# Substitutions in a nanobody against a Streptomyces NTF2 family protein

The target is a nuclear transport factor 2 (NTF2) family protein from an unclassified Streptomyces, possibly a single domain of it.

Target sequence: MHRDRRAALDTVADAFGRAWTDGAWDAYFALYADDFVFEFPSPPLTGRWTGREAVEHRDRWRAMFEAGRLTTTGEDLRLYDGSWVVTCNHGEGVLRGKPYKGLLTSVFHRIDERGRIVEYREFLGGLTKPV

Starting nanobody, numbered sequentially along the chain: QVQLVESGGGLVRPGGSLRLSCAASGSILRFDILGWYRQAPGKQRELVARITINGVTKYADSVKGRFTISRDNAKNAVYLQMNSLKPEDTAVYYCNAFSFLEGFKDYWGQGTQVTVSS

Folding the sequences together gives this model.
Amino acid sequence: MHRDRRAALDTVADAFGRAWTDGAWDAYFALYADDFVFEFPSPPLTGRWTGREAVEHRDRWRAMFEAGRLTTTGEDLRLYDGSWVVTCNHGEGVLRGKPYKGLLTSVFHRIDERGRIVEYREFLGGLTKPV
Amino acid sequence: QVQLVESGGGLVRPGGSLRLSCAASGSILRFDILGWYRQAPGKQRELVARITINGVTKYADSVKGRFTISRDNAKNAVYLQMNSLKPEDTAVYYCNAFSFLEGFKDYWGQGTQVTVSS
Repeated sequence: MHRDRRAALDTVADAFGRAWTDGAWDAYFALYADDFVFEFPSPPLTGRWTGREAVEHRDRWRAMFEAGRLTTTGEDLRLYDGSWVVTCNHGEGVLRGKPYKGLLTSVFHRIDERGRIVEYREFLGGLTKPV
Repeated sequence: QVQLVESGGGLVRPGGSLRLSCAASGSILRFDILGWYRQAPGKQRELVARITINGVTKYADSVKGRFTISRDNAKNAVYLQMNSLKPEDTAVYYCNAFSFLEGFKDYWGQGTQVTVSS
């Protein structure tokens, strides 16, 4: 892996982590290219957006974190392949008033040659038993 | 099926105020985000303001300081207070409700016209 690309991928993954940890969403969103794909490709939640719709749904995803509906509480694994960084994360949530643990996510970020995010792809794991 | 019905639109002079209301036919607590969008002729629909179930708000830059979104869970209603109105605020305003866990599902009202003109 090229050293500059690895550093750019780490910048992206770290900013994503600070967004849910510290609420630093504006700093994370500033890393995106003007055009990007925002995608949840598999059930239980599916959608794929580009252009204005990607910006809108990215904001809606931020709003879900800010509302405390679903949260990411830690990064368990970070993997690299070419222009991709993948973080595997764990979290918690409140669904219909009941807390639960064991939400697992895999989040794929792809960057362009300038180090800007051009794709966000998230696999949201199934809900586990309530706490 | 939830129905959203907007009201409170009309004609107003620049500098005036309007209050838009959106009444839901069922509980708004099922939605993660409630919002107001607007669409002027020949333009794409744009977000004006949104509010989460726990009251976190966001506004378009063009309306910050002039518009206030609020929600009333007991009345299943969402509101947009629009102050210091400008001709560029002229548009059809739509109420929106969004559910993340229903599969990124949007519910839209029919729209209410706001016209700001001398």

All structures and effects on binding described here come from computation, not from laboratory measurement.

## Thr52Ser

Thr52, in the nanobody's CDR2, rests against Ala67 of a target helix. Replacing it with serine is predicted to weaken binding. Serine only grazes Ala67, probably because it lacks threonine's methyl group. The starting sequence remains the working design.

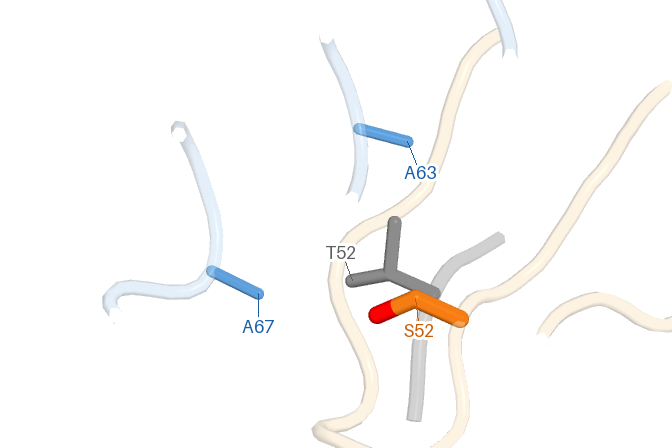
Thr52Ser near target Ala63 and Ala67, with the old side chain in gray, the new one in orange and target residues in blue. Throughout, dashed lines are the polar contacts of just the one model drawn; the description keeps to bonds found in a majority of the models.

## Leu101Phe

In CDR3, Leu101 touches the target's Leu45 and Leu95. Phenylalanine here is predicted to strengthen binding. The ring lies against target Arg69, Leu70 and Leu127, which suggests that a larger, flat side chain covers this mostly nonpolar patch better. The substitution enters the working design.

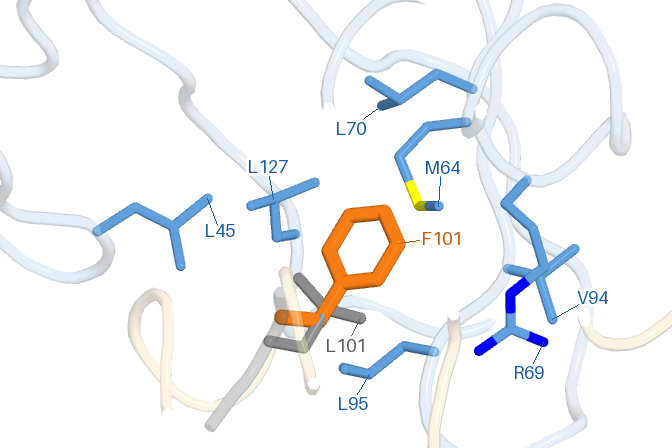
Leu101Phe among target residues including Leu45, Arg69, Leu70, Leu95 and Leu127.

## Thr52Val

Valine has nearly the shape of Thr52, which contacts target Ala67, but carries a methyl in place of the hydroxyl. The change is predicted to strengthen binding and is kept. Val52 settles against target Ala63, although the nanobody's Phe100 loses contact with target Phe40. Together with the serine result, this implies that the alanine-lined helix face prefers a branched, nonpolar partner.

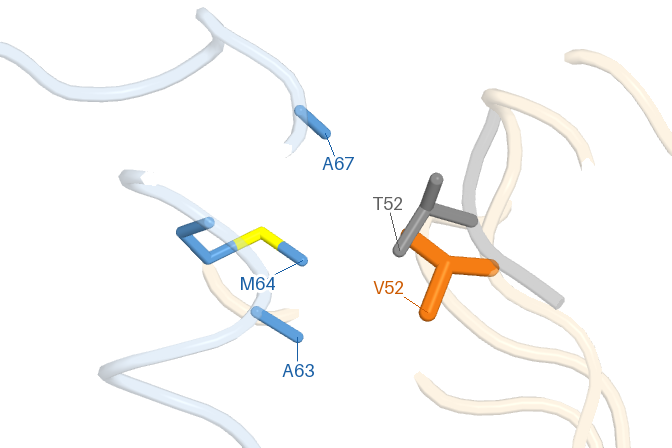
Thr52Val beside target Ala63, Met64 and Ala67.

## Ile33Leu

Ile33 of CDR1 lies against Arg60 and Met64 on the target helix. Its isomer leucine is predicted to weaken binding greatly and is not adopted. Leu33 keeps Arg60 but trades Met64 for Ala63. Elsewhere in the nanobody, Phe101 leaves target Arg69 and Val52 gains target Ala67. Since the two isomers are similar in size, the position of the branch probably matters.

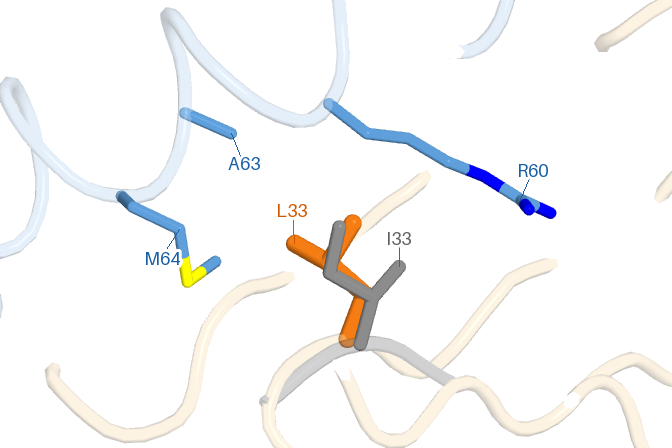
Ile33Leu beside target Arg60, Ala63 and Met64.

## Asn96Asp

Asn96 in CDR3 forms a hydrogen bond with target Arg60. With aspartate, the prediction is weaker binding, so asparagine stays. Asp96 does form a salt bridge with Arg60. However, the nanobody's Asp106 already pairs with that arginine, and another negative charge may not repay the cost of shedding its water.

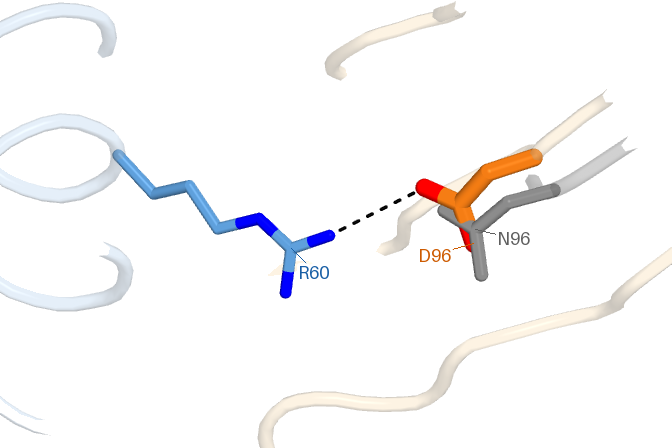
Asn96Asp with target Arg60.

## Phe104Tyr

The CDR3 residue Phe104 nestles among the target's Phe40, Leu45, Thr46 and Trp49. Adding a hydroxyl to make tyrosine is predicted to weaken binding sharply, and the working design is unchanged. Tyr104 hydrogen-bonds to target His57 but loses Phe40 and Thr46, while the nanobody's Phe98 loses His57. The new bond apparently comes at the expense of a well-seated ring.

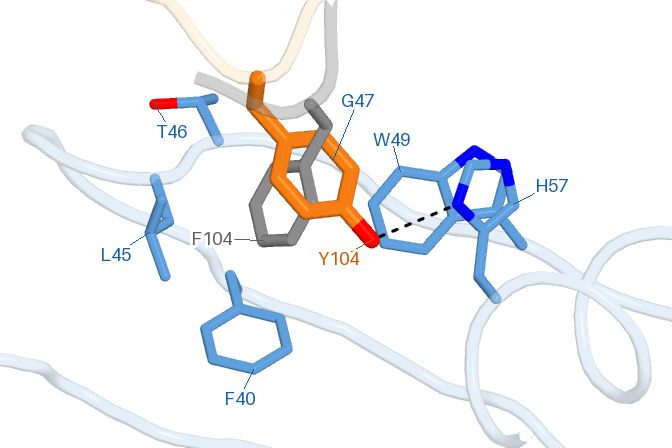
Phe104Tyr among target Phe40, Leu45, Thr46, Gly47, Trp49 and His57.

## Lys105Arg

Lys105 in CDR3 makes no lasting contact with the target. Arginine is predicted to leave binding essentially unchanged, and lysine is retained. Arg105 also finds no steady partner, as might be expected from exchanging positive side chains away from the interface. The nanobody's Phe101 loses contact with target Leu95 without evident cost.

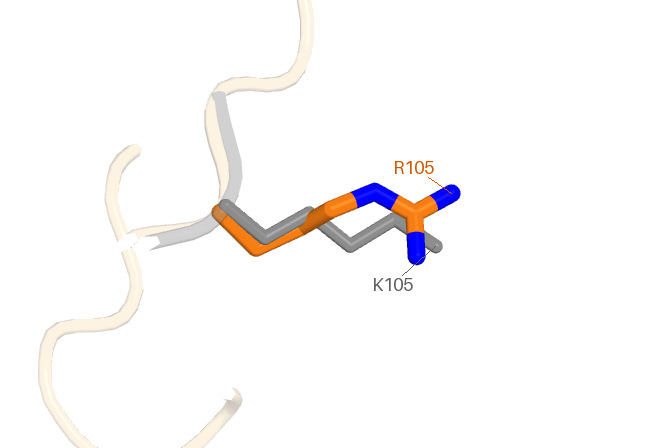
Lys105Arg, with no target residue near enough to be drawn.

## Phe104Trp

This design puts a larger ring system in place of Phe104, which contacts target Phe40, Leu45, Thr46 and Trp49. Binding is predicted to weaken, so phenylalanine stays. Trp104 reaches target His57 and Trp61 but gives up Thr46, and the nanobody's Phe101 loses target Met64. Both tyrosine and tryptophan add bulk and a polar group, and the site seems better matched to a plain phenyl ring.

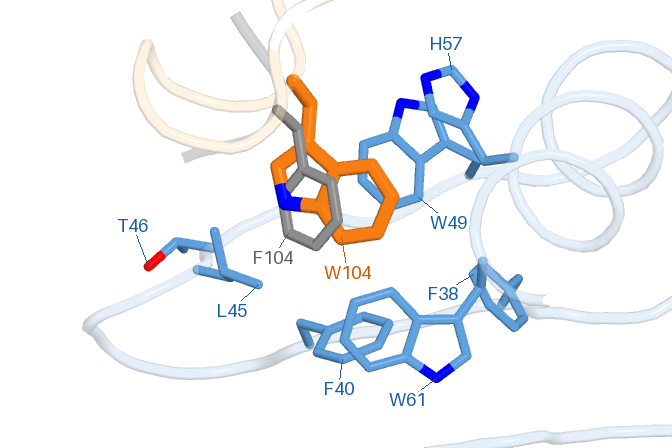
Phe104Trp among target residues including Phe40, Leu45, Thr46, Trp49, His57 and Trp61.

## Lys58Ser

Lys58 in CDR2 leans on target Asp59 and forms a salt bridge with it. Shortening it to serine is predicted to weaken binding, and the substitution is dropped. Ser58 has no steady partner. The nanobody's Val52, Asn54 and Val56 gain contacts with target Ala67, but its Phe100 loses Leu45 and its Phe101 loses Met64 and Arg69. The charge pair may therefore help position the whole nanobody.

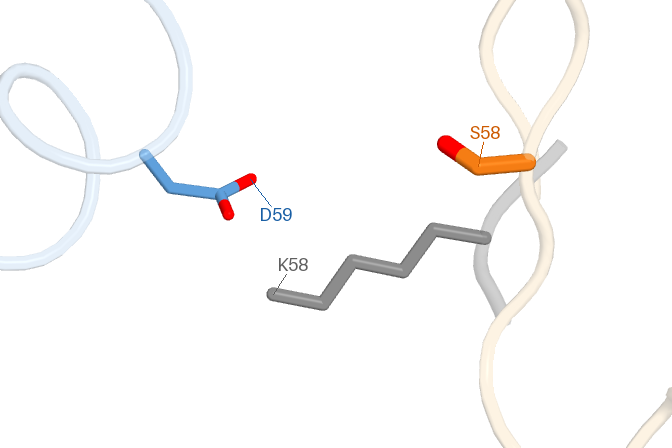
Lys58Ser with target Asp59.

## Gly103Ser

Gly103 in CDR3 only brushes the target loop formed by Pro44, Leu45 and Thr46. Serine is predicted to strengthen binding and joins the working design. Ser103 forms a hydrogen bond with the backbone of target Thr46, though the nanobody's Phe101 loses target Met64. A small polar residue likely suits this spot because it can engage the loop's backbone with little added bulk.

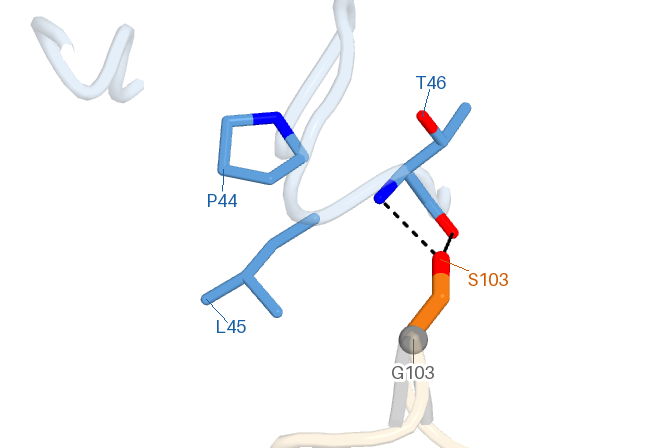
Gly103Ser beside target Pro44, Leu45 and Thr46.

## Asp32Asn

In CDR1, Asp32 touches target Met64 and forms a salt bridge with target Arg69. Its neutral counterpart, asparagine, is predicted to weaken binding, so aspartate is retained. Asn32 keeps the Met64 contact but loses the salt bridge, which points to the charge as the useful feature.

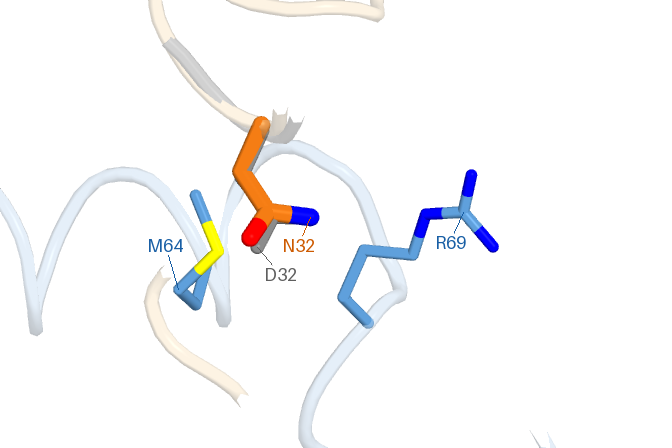
Asp32Asn beside target Met64 and Arg69.

## Ile33Val

Valine preserves the branching of Ile33, which sits against target Arg60 and Met64, but is one carbon shorter. A large weakening of binding is predicted, and isoleucine stays. Val33 scarcely reaches target Ala63 and Met64. The nanobody's framework contacts also change: Tyr37 and Gln44 lose their hydrogen bonds to target Glu56 and Arg52, respectively, while its Arg45 pairs with Glu56 but comes close to the like-charged Arg52. Position 33 seems to need isoleucine's length as well as its shape.

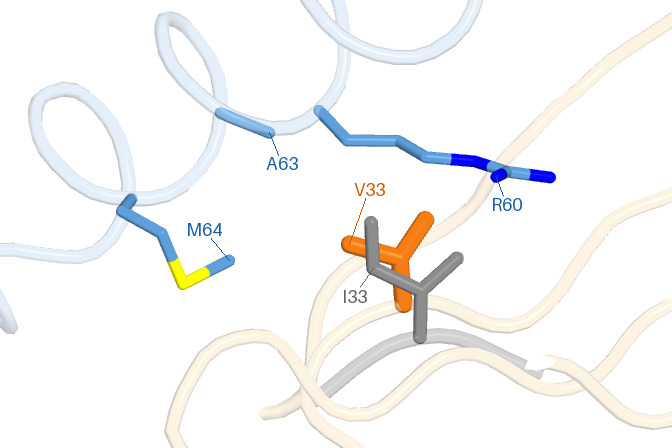
Ile33Val beside target Arg60, Ala63 and Met64.

## Phe101Leu

In the working design, Phe101 contacts target Arg69, Leu70 and Leu95. Restoring the original leucine is predicted to weaken binding, so phenylalanine is kept. Leu101 holds only Leu95, and the nanobody's Phe98 loses target His57. The ring's reach thus appears to remain valuable with Val52 and Ser103 present.

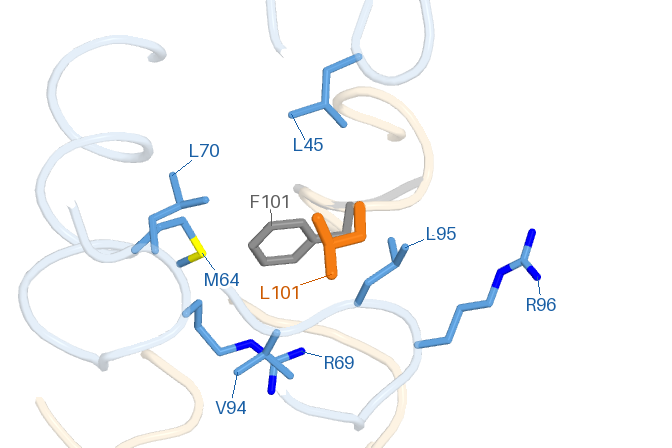
Phe101Leu among target residues including Arg69, Leu70 and Leu95.

## Ile33Leu in the Ser103 background

Leucine again replaces Ile33, which still touches target Arg60 and Met64, now in a nanobody carrying Ser103. This design is predicted to bind more weakly and is set aside. Leu33 keeps both partners, while the nanobody's Val52 loses target Ala63 and its Lys58 gains packing against target Asp59. The contacts at position 33 do not explain the loss, though leucine's shape may disturb its neighbors.

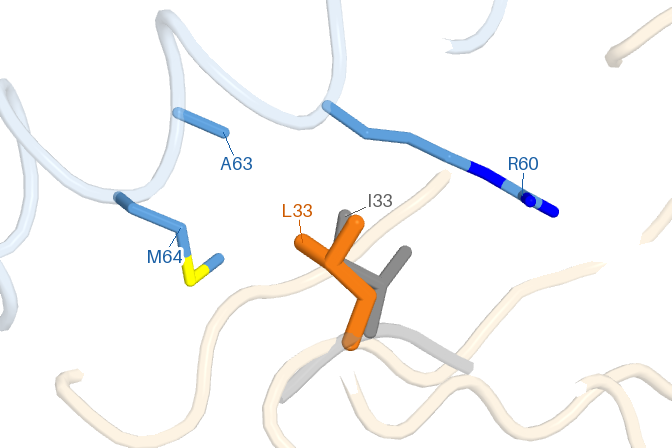
Ile33Leu in the Ser103 background, beside target Arg60, Ala63 and Met64.

## Asn54Val

Asn54 in CDR2 rests on target Ala67. Valine here is predicted to weaken binding substantially and is not carried forward. Val54 still touches Ala67, but the nanobody's Ile33 loses target Met64, and its Phe101 leaves Arg69 and Leu70 for Leu45. New contacts from the nanobody's Val52 and Lys58 do not compensate. One possibility is that valine, branched close to the backbone, cannot follow a loop shape that asparagine adopts easily.

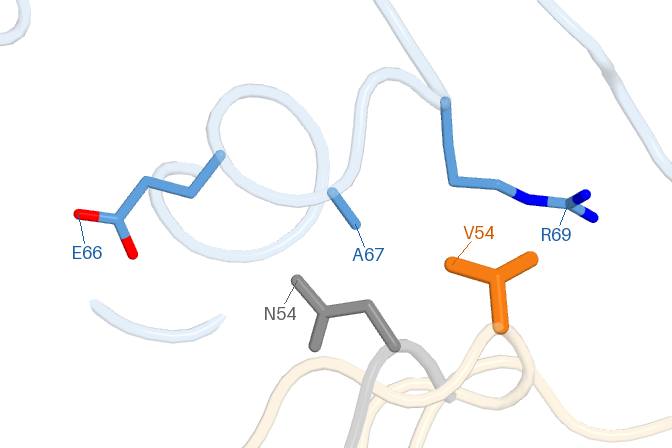
Asn54Val near target Glu66, Ala67 and Arg69.

## The resulting nanobody

The best design overall is Thr52Val + Leu101Phe + Gly103Ser. It is predicted to bind much more strongly than the starting nanobody, and its interface is modelled with confidence.

Final sequence: QVQLVESGGGLVRPGGSLRLSCAASGSILRFDILGWYRQAPGKQRELVARIVINGVTKYADSVKGRFTISRDNAKNAVYLQMNSLKPEDTAVYYCNAFSFFESFKDYWGQGTQVTVSS

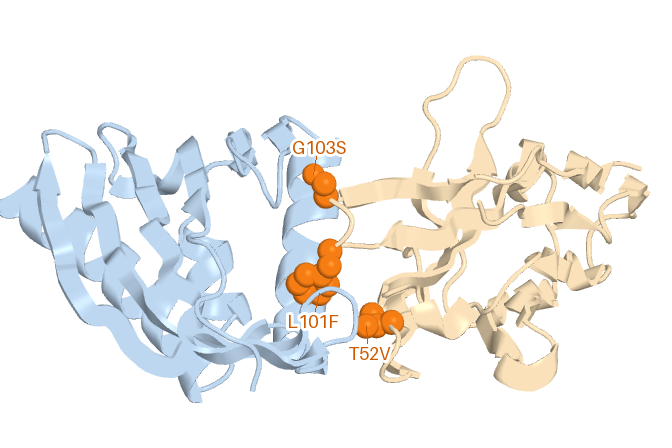
The final complex, with the target in pale blue, the nanobody in pale orange and the side chains that differ from the start as orange spheres.

## What this target wants from a binder

The predictions favor an aromatic CDR3 on the target's nonpolar surface. Phe104 fits among target Phe40, Leu45, Thr46 and Trp49, and Phe101 spans target Arg69, Leu70 and Leu95. The nanobody's Phe98 and Phe100 also contribute contacts, though neither was varied. Along the target helix bearing Arg60, Ala63 and Met64, the preferred side chains are isoleucine at nanobody position 33 and valine at 52.

Among polar contacts, the predictions favor Asp32 opposite target Arg69, Lys58 opposite target Asp59, and Ser103 against the backbone of target Thr46. The nanobody's Tyr37, Gln44, Arg50 and Asp106 supply further, untested hydrogen bonds and salt bridges.

They disfavor leucine or valine at nanobody position 33, tyrosine or tryptophan at 104, leucine at 101, serine at 52, valine at 54, aspartate at 96, and removing the charge at 32 or 58. A new hydrogen bond or salt bridge is not enough in itself to improve predicted binding: it seems to help only when it suits its surroundings and largely preserves the existing fit.